Side-chain swaps in a minibinder against a bacterial Trm112 family protein

Target, a bacterial Trm112 family protein: MISKDLLDILCCPETKADLVLEGDSLISTDKATRRKYRIENDIPIMLIEESLQLTEDEWKQIMLKHGKPTE

Starting binder, 91 residues: DEEEEEEEEDEEDAAAVIEAKIDALFDKMKAELENLEAIKEYAQIVRGRLAKKLLKEAKYKSKEEALSPIEKIIKELKKVFFKNAELMRKR

Structure prediction before any mutation:
């Protein structure tokens, strides 16, 4: 798993929003873009063109799980 | 005589050292990434977040304790940035 120190300093490259760790991915806390960045072999892939966009429902469920605002 | 001096110089001595070390290590790392401006731009953002985190934590640590995690964090960041650069080159 990636370190807490690394998670603390990484952010969404598109919006600079904070990230949450969910499964094998880092999820942007930005509601408009809802980016998901995969982690391969404990290395986050922080490239917008390699990212996915979650549906609003998927994103909200993850935010709620991590105690983050959904609005 | 009053131009550039701040009375908090002693309290910020550790801050200046931390920022200088972060800057030096990031500049070295960015030089190794030469051809990928998007990665360099993201590294600049991450540098700011690392500085903010470590300066905040340094208020509760000795200078040596504040500096000790930097090398480890930079090593982790190099793995991230170099893997990401590899992926961009394959596009």
């Amino acid at each position: 798993m990636i370190s807490k120190d690394l998670l603390d300093i990484l952010c969404c490259p598109e919006t600079k929003a904070d990230l949450v760790l969910e499964g094998d991915s880092l999820i942007s806390t930005d509601k408009a873009t809802r980016r998901k960045y995969r982690i391969e072999n404990d290395i986050p892939i922080m490239l917008i063109e390699e990212s996915l966009q979650l549906t609003e429902d998927e994103w909200k469920q993850i935010m709620l799980k991590h105690g983050k605002p959904t609005e | 005589d009053e131009e550039e001096e701040e009375e908090e110089e002693d309290e910020e001595d550790a801050a200046a050292v931390i920022e200088a070390k972060i800057d030096a290590l990031f500049d070295k790392m960015k030089a190794e990434l030469e051809n990928l401006e998007a990665i360099k731009e993201y590294a600049q953002i991450v540098r700011g977040r690392l500085a903010k985190k470590l300066l905040k934590e340094a208020k509760y640590k000795s200078k040596e304790e504040a500096l000790s995690p930097i090398e480890k964090i930079i090593k982790e960041l190099k793995k991230v940035f170099f893997k990401n650069a590899e992926l961009m080159r394959k596009r």

The site on the target includes nonpolar Leu6, Ile9 and Leu10, with acidic Asp5 and Asp8 beside them. Loops supply Ser3, Cys11, Pro13, Lys16, Asp18 and the hydrophobic stretch from Ile43 to Leu47, which is followed by Glu49. The binder meets this surface mainly with its second and third helices.

All structures are computed, and each change in binding is a model's prediction of interface quality, not a measurement. Every step applies its swaps to the reference, the best design so far, which is initially the starting binder.

In step 1, p.Arg91Glu leaves predicted affinity essentially unchanged. Arg91, the binder's terminal residue, forms a salt bridge with target Glu49, whereas glutamate has no lasting contact. Losing this bridge appears to cost little, perhaps because an ion pair at a mobile chain end is easily replaced by water. The reference stays.

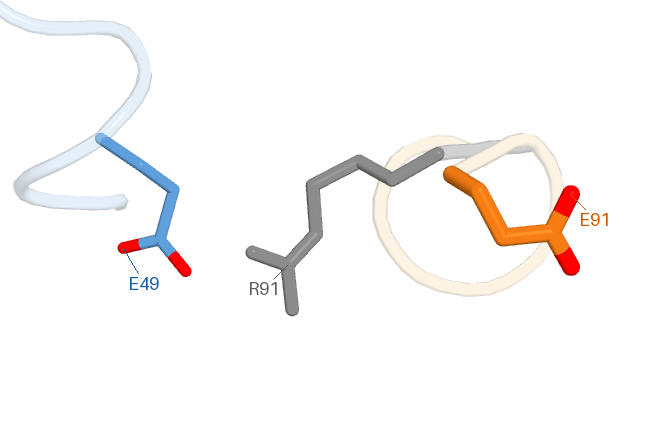
The p.Arg91Glu swap near target Glu49, with the old side chain gray, the new one orange and target residues blue. Each close-up shows one of several predicted models, with close polar atoms joined by dashes; the text follows the consensus of the predictions, so the two can differ.

In step 2, p.Lys53Tyr + p.Leu87Ser has no clear effect on predicted binding. On the binder's second helix, Lys53 pairs with target Asp5 and Asp8. Tyrosine gives up those salt bridges but hydrogen-bonds to Asp5 and lies against Asp8 and Ile9. On the third helix, serine loses the packing of Leu87 against target Ile45 and Leu47. Either both swaps are tolerated or their effects offset, and neither is kept.

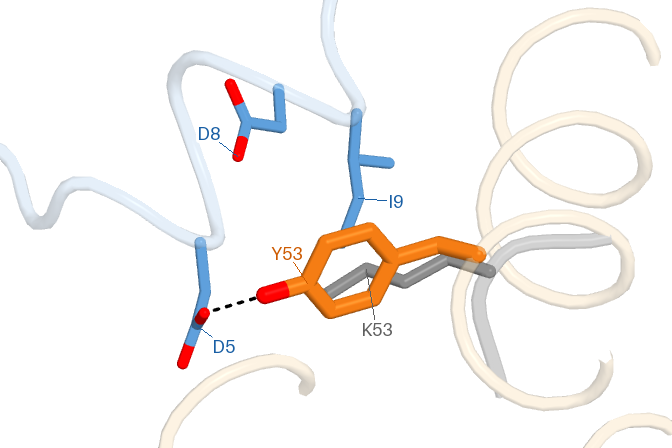
The p.Lys53Tyr swap with target Asp5, Asp8 and Ile9.

In step 3, p.Tyr42Val + p.Lys79Arg is predicted to impair binding. Binder Tyr42 spans target Leu10, Cys11, Pro13 and Met46, while the shorter valine reaches only Cys11 and Pro13. Binder Arg49 also loses its hydrogen bonds to the target backbone. Arg79 adds a hydrogen bond to the backbone of target Asn41 and packs against Ile43. Removing the ring plausibly leaves a hydrophobic patch underfilled, though the swaps are not tested apart. The pair is dropped.

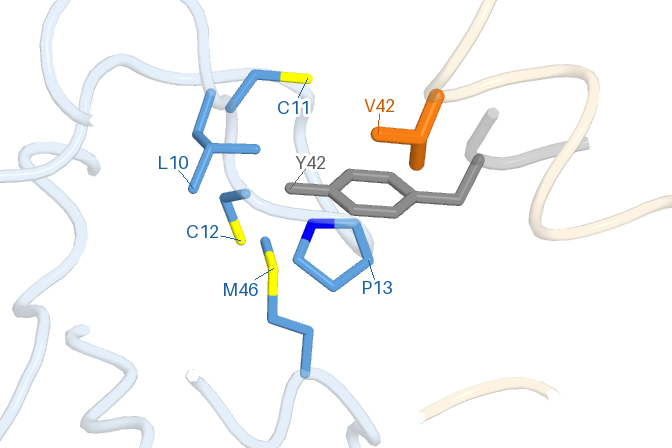
The p.Tyr42Val swap with target Leu10, Cys11, Pro13 and Met46.

Step 4 makes p.Leu50Phe, and predicted affinity holds about level. Leucine and phenylalanine both rest on target Ile9 from the second helix. The ring finds no additional partner, which may be why its extra bulk brings no gain. Leu50 remains.

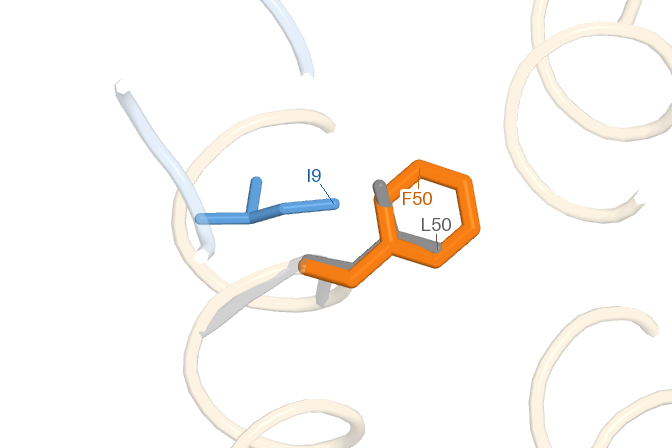
The p.Leu50Phe swap with target Ile9.

With p.Leu77Arg + p.Lys79Glu in step 5, predicted affinity decreases sharply. Leu77, on the binder's third helix, covers target Leu6 and Ile9, and arginine retains only Ile9. Position 79 merely grazes target Ile43 as either lysine or glutamate. A charge forced into a nonpolar contact is the likelier cause, although the charge reversal at 79 may contribute. Both swaps are discarded.

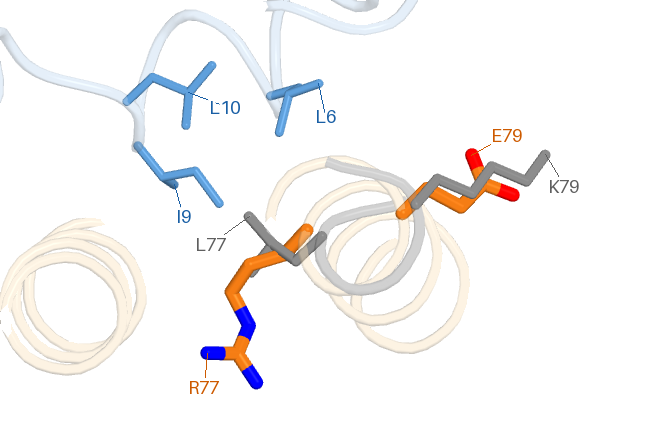
The p.Leu77Arg + p.Lys79Glu swaps with target Leu6, Ile9 and Leu10.

In step 6, p.Glu76Leu makes little difference to predicted binding. The binder trades a hydrogen bond with target Ser3 for packing against Leu6. This spot on the third helix seems able to use either a polar or a nonpolar partner. The reference keeps Glu76.

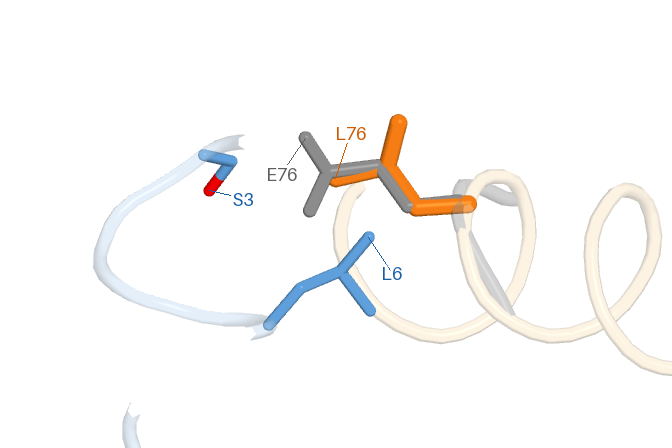
The p.Glu76Leu swap with target Ser3 and Leu6.

In step 7, p.Val80Tyr + p.Met88Leu is predicted to diminish binding. Binder Val80 touches target Pro44, and tyrosine extends to Leu10, Ile43 and Met46 as well. Meanwhile binder Tyr42 loses target Met46, and binder Asn84 loses target Ile45. Position 88 stays against target Leu47. The new ring may crowd its neighbours out of their contacts, but a cost from Leu88 cannot be excluded. Neither swap carries forward.

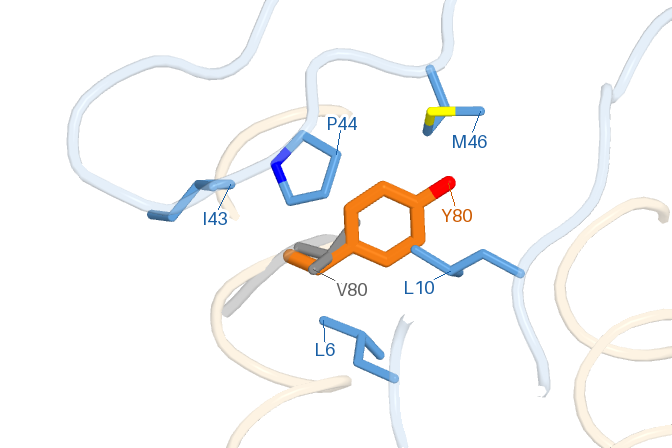
The p.Val80Tyr swap with target Leu6, Leu10, Ile43, Pro44 and Met46.

Step 8 brings p.Leu50His + p.Arg91Tyr, and predicted affinity decreases. Histidine still meets target Ile9, while Tyr91 exchanges the bridge to target Glu49 for packing and a hydrogen bond with Glu50. Since that bridge looks dispensable in step 1, suspicion falls on the more polar histidine, a poorer match for isoleucine, though this is not isolated. The reference is unchanged.

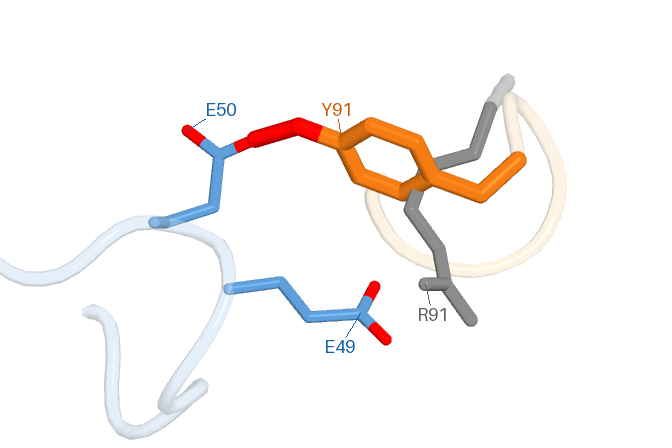
The p.Arg91Tyr swap with target Glu49 and Glu50.

In step 9, p.Tyr42Phe is predicted to improve binding. The binder's ring still covers target Leu10, Cys11, Pro13 and Met46, but the hydrogen bond to the Cys11 backbone is gone. Binder Asn84 shifts its packing from target Leu47 to Met46. The ring seems to be what this patch needs, and burying the hydroxyl may cost more than its hydrogen bond returns. This design becomes the reference.

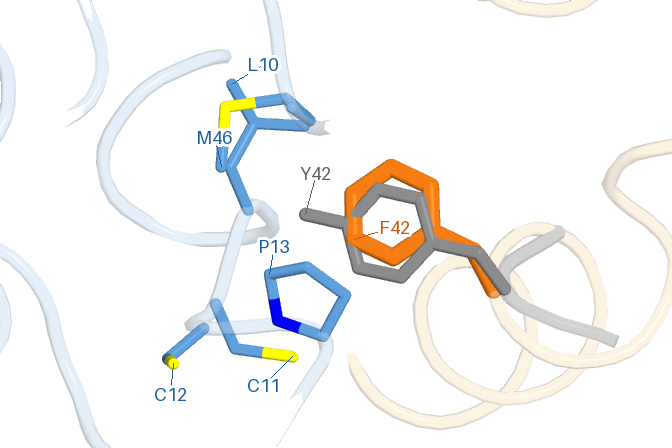
The p.Tyr42Phe swap with target Leu10, Cys11, Pro13 and Met46.

In step 10, p.Val80Ile lowers predicted affinity. In the current reference, Val80 sits against target Leu6. Isoleucine adds Leu10 and Pro44, but binder Glu76 loses a hydrogen bond to the backbone of target Ser3. As with tyrosine here, broader contact accompanies a poorer prediction, suggesting that there is little spare room. Val80 stays.

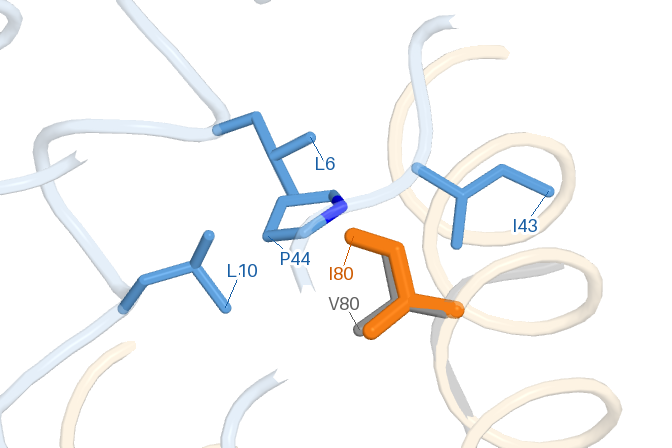
The p.Val80Ile swap with target Leu6, Leu10, Ile43 and Pro44.

Step 11 introduces p.Val46Pro, which is predicted to impair binding severely. Val46 presses on target Ile9 from within the second helix, and proline only brushes Ile9 and Cys11. Nearby, binder Phe42 loses target Cys11, binder Ile45 loses target Lys16, and binder Arg49 loses its hydrogen bond to the Ile9 backbone. Proline lacks the amide hydrogen that a helix uses, so it probably distorts this whole stretch. It is not retained.

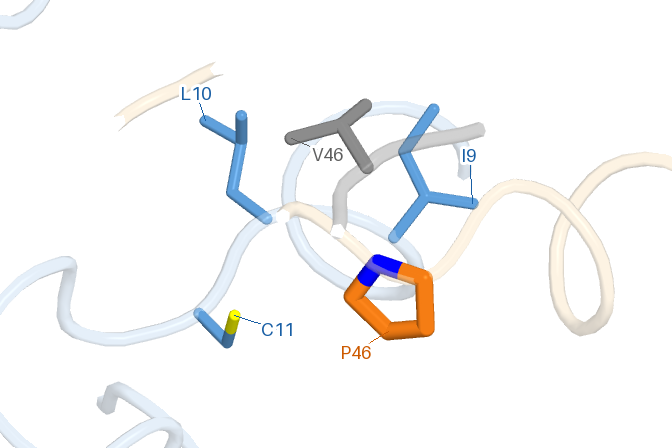
The p.Val46Pro swap with target Ile9, Leu10 and Cys11.

In step 12, p.Val46Leu + p.Lys79Tyr causes a large decrease in predicted affinity. Binder position 46 moves its contact from target Ile9 to Leu10, and Tyr79 settles against target Ile43. On the third helix, Leu77 loses target Ile9, and Glu76 loses Leu6 and the Ser3 backbone. Leucine suits a helix, so a mismatch of shape is more plausible here, though either enlarged side chain could be responsible. The reference stands.

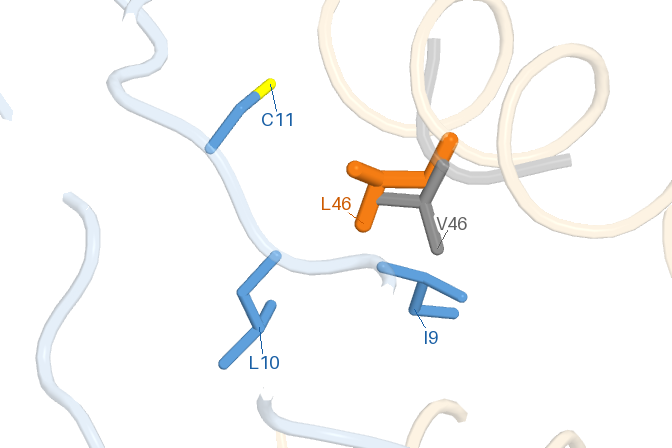
The p.Val46Leu swap with target Ile9, Leu10 and Cys11.

In step 13, p.Arg49Val + p.Asn84Ile is predicted to diminish binding greatly. Binder Arg49 hydrogen-bonds to the backbone of target Asp8, Ile9 and Leu10 and forms a salt bridge with Asp18, while valine makes no persistent contact. Binder Asn84 hydrogen-bonds to the backbone of target Pro44 and Met46, whereas isoleucine only leans on Leu47. The binder shifts position, and its Lys53 separates from target Asp5. Both polar residues likely help fix the orientation, but their shares cannot be separated. Both are preserved in the reference.

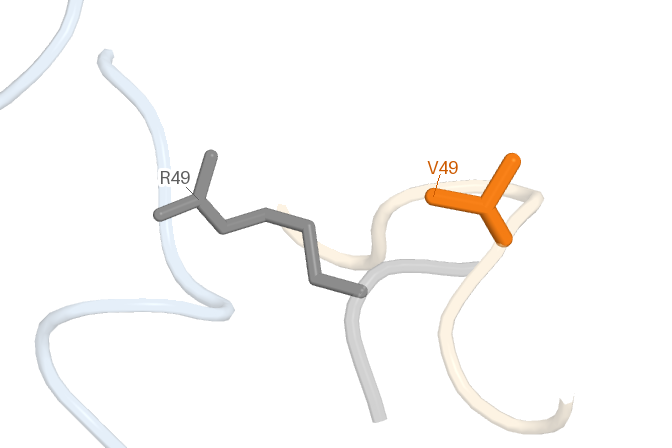
The p.Arg49Val swap, with the old binder laid onto the new pose and no target residue near enough to draw.

In step 14, p.Ile45Asp + p.Arg91Gln is predicted to boost binding. Binder Ile45 simply lies against target Lys16, and aspartate keeps that contact while adding a salt bridge. Gln91 lets go of target Glu49. Binder Val46 and Arg49 gain packing on target Leu10, while Phe42 loses Cys11. Given the neutral result of step 1, the new charge pair is the likelier source of the gain, but neither swap is tested alone. Both join Phe42 in the new reference.

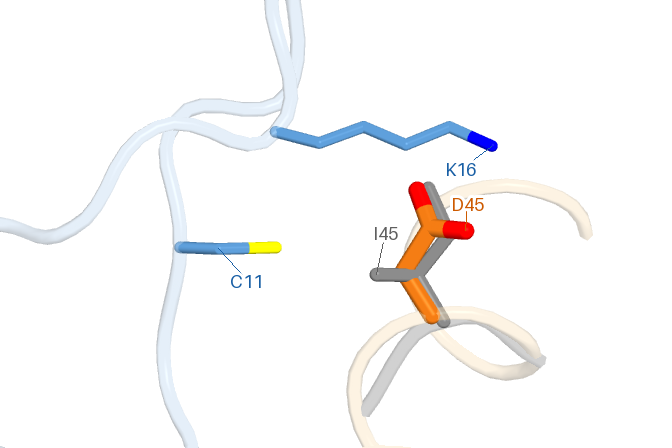
The p.Ile45Asp swap with target Cys11 and Lys16.

With p.Ala38Lys + p.Glu71Asp in step 15, predicted affinity decreases steeply. Neither original binder residue has a stable contact with the target. Lys38 gains a salt bridge to target Glu49, and Asp71 stays clear of the interface. Binder Arg49 loses its packing on target Leu10, and binder Leu87 loses Leu47. These changes hardly explain so large a drop; one possibility is that both replacements support the binder's helices less well. The pair is set aside.

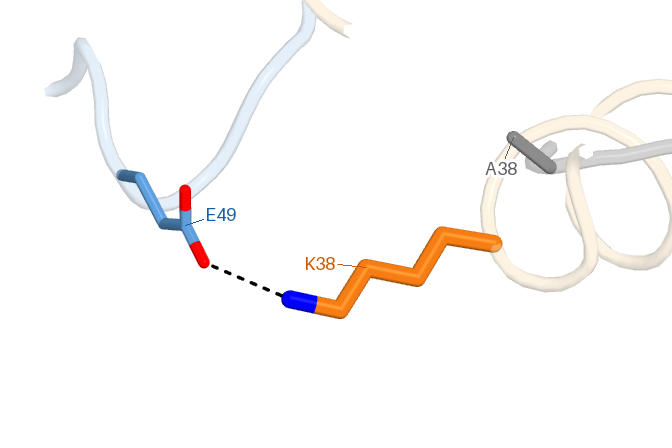
The p.Ala38Lys swap with target Glu49, the old binder laid onto the new pose.

In step 16, p.Leu50Met + p.Ile73Leu is predicted to impair binding. Met50 keeps the contact with target Ile9. On the third helix, Leu73 reaches beyond target Asp5 to Leu6 and Ile9, while binder Arg49 no longer packs against Leu10. The contacts offer no clear cause, and the reference retains Leu50 and Ile73.

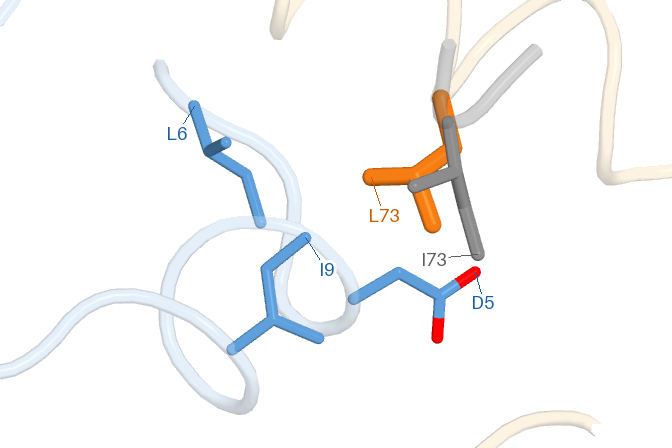
The p.Ile73Leu swap with target Asp5, Leu6 and Ile9.

Step 17 makes p.Glu76Pro, and predicted affinity falls markedly. Binder Glu76 hydrogen-bonds to the side chain and backbone of target Ser3 and packs against Leu6, while proline scarcely reaches Leu6. Leucine is tolerated here in step 6, on the earlier reference, so disruption of the third helix is a better explanation than the lost hydrogen bonds alone. Glu76 stays.

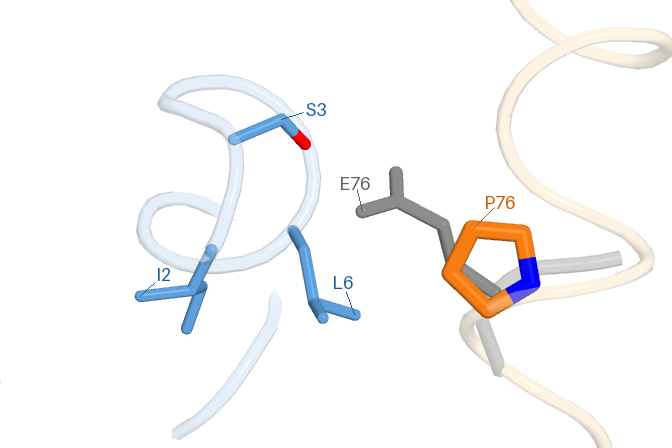
The p.Glu76Pro swap with target Ile2, Ser3 and Leu6.

In step 18, p.Tyr60Ser is predicted to diminish binding substantially. Neither side chain at this position on the binder's second helix maintains contact with the target, and small rearrangements around target Ile9, Leu10 and Cys11 do not account for the result. The tyrosine may support the binder's own fold. The swap is not kept.

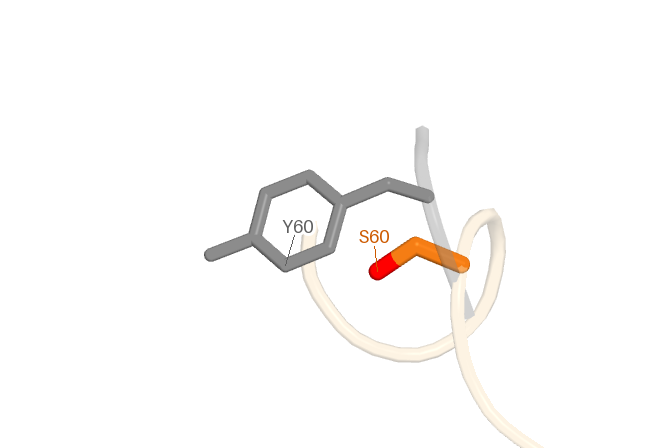
The p.Tyr60Ser swap, with no target residue near enough to draw.

The best design overall is the reference from step 14, carrying p.Tyr42Phe + p.Ile45Asp + p.Arg91Gln. It is predicted to bind far better than the starting binder, and its interface is modelled with confidence.

Final binder: DEEEEEEEEDEEDAAAVIEAKIDALFDKMKAELENLEAIKEFAQDVRGRLAKKLLKEAKYKSKEEALSPIEKIIKELKKVFFKNAELMRKQ

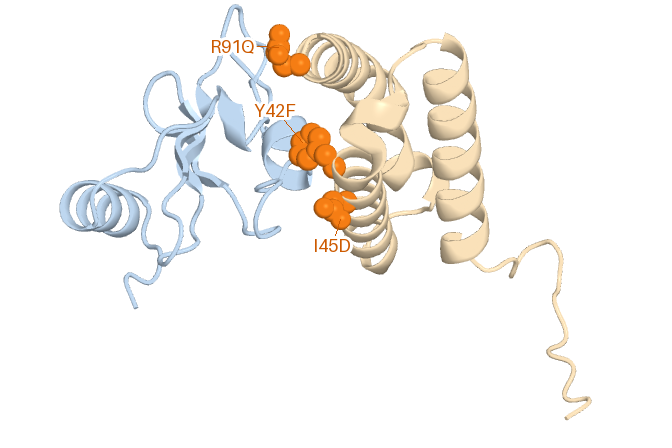
The whole final complex, with the target pale blue, the binder pale orange and the side chains that differ from the start as orange spheres.

Against this target, the predictions favor a closely fitted nonpolar centre held by well-placed polar groups. Binder position 42 does best with phenylalanine over target Leu10, Pro13 and Met46. Compact valines at 46 and 80, with leucine at 77, suit target Leu6, Ile9 and Leu10, and position 50 accepts leucine or phenylalanine. Binder Leu87 and Met88 cover target Leu47, though the evidence that they are needed is weak.

Among polar residues, the predictions favor keeping binder Arg49 and Asn84, which engage the target backbone, and placing aspartate at 45 opposite target Lys16, although this evidence comes from paired swaps. Binder Lys53 complements target Asp5 and Asp8 but appears replaceable by tyrosine. Position 76 takes glutamate or leucine, and position 91 does not seem to need its salt bridge.

The predictions argue against proline in either contact helix, against added bulk at 80 and, less certainly, against bulk at 46 or charge at 77. They also favor leaving binder Tyr60 in place despite its lack of target contact. Additional contacts alone are no guarantee of higher predicted affinity, particularly when they displace existing ones.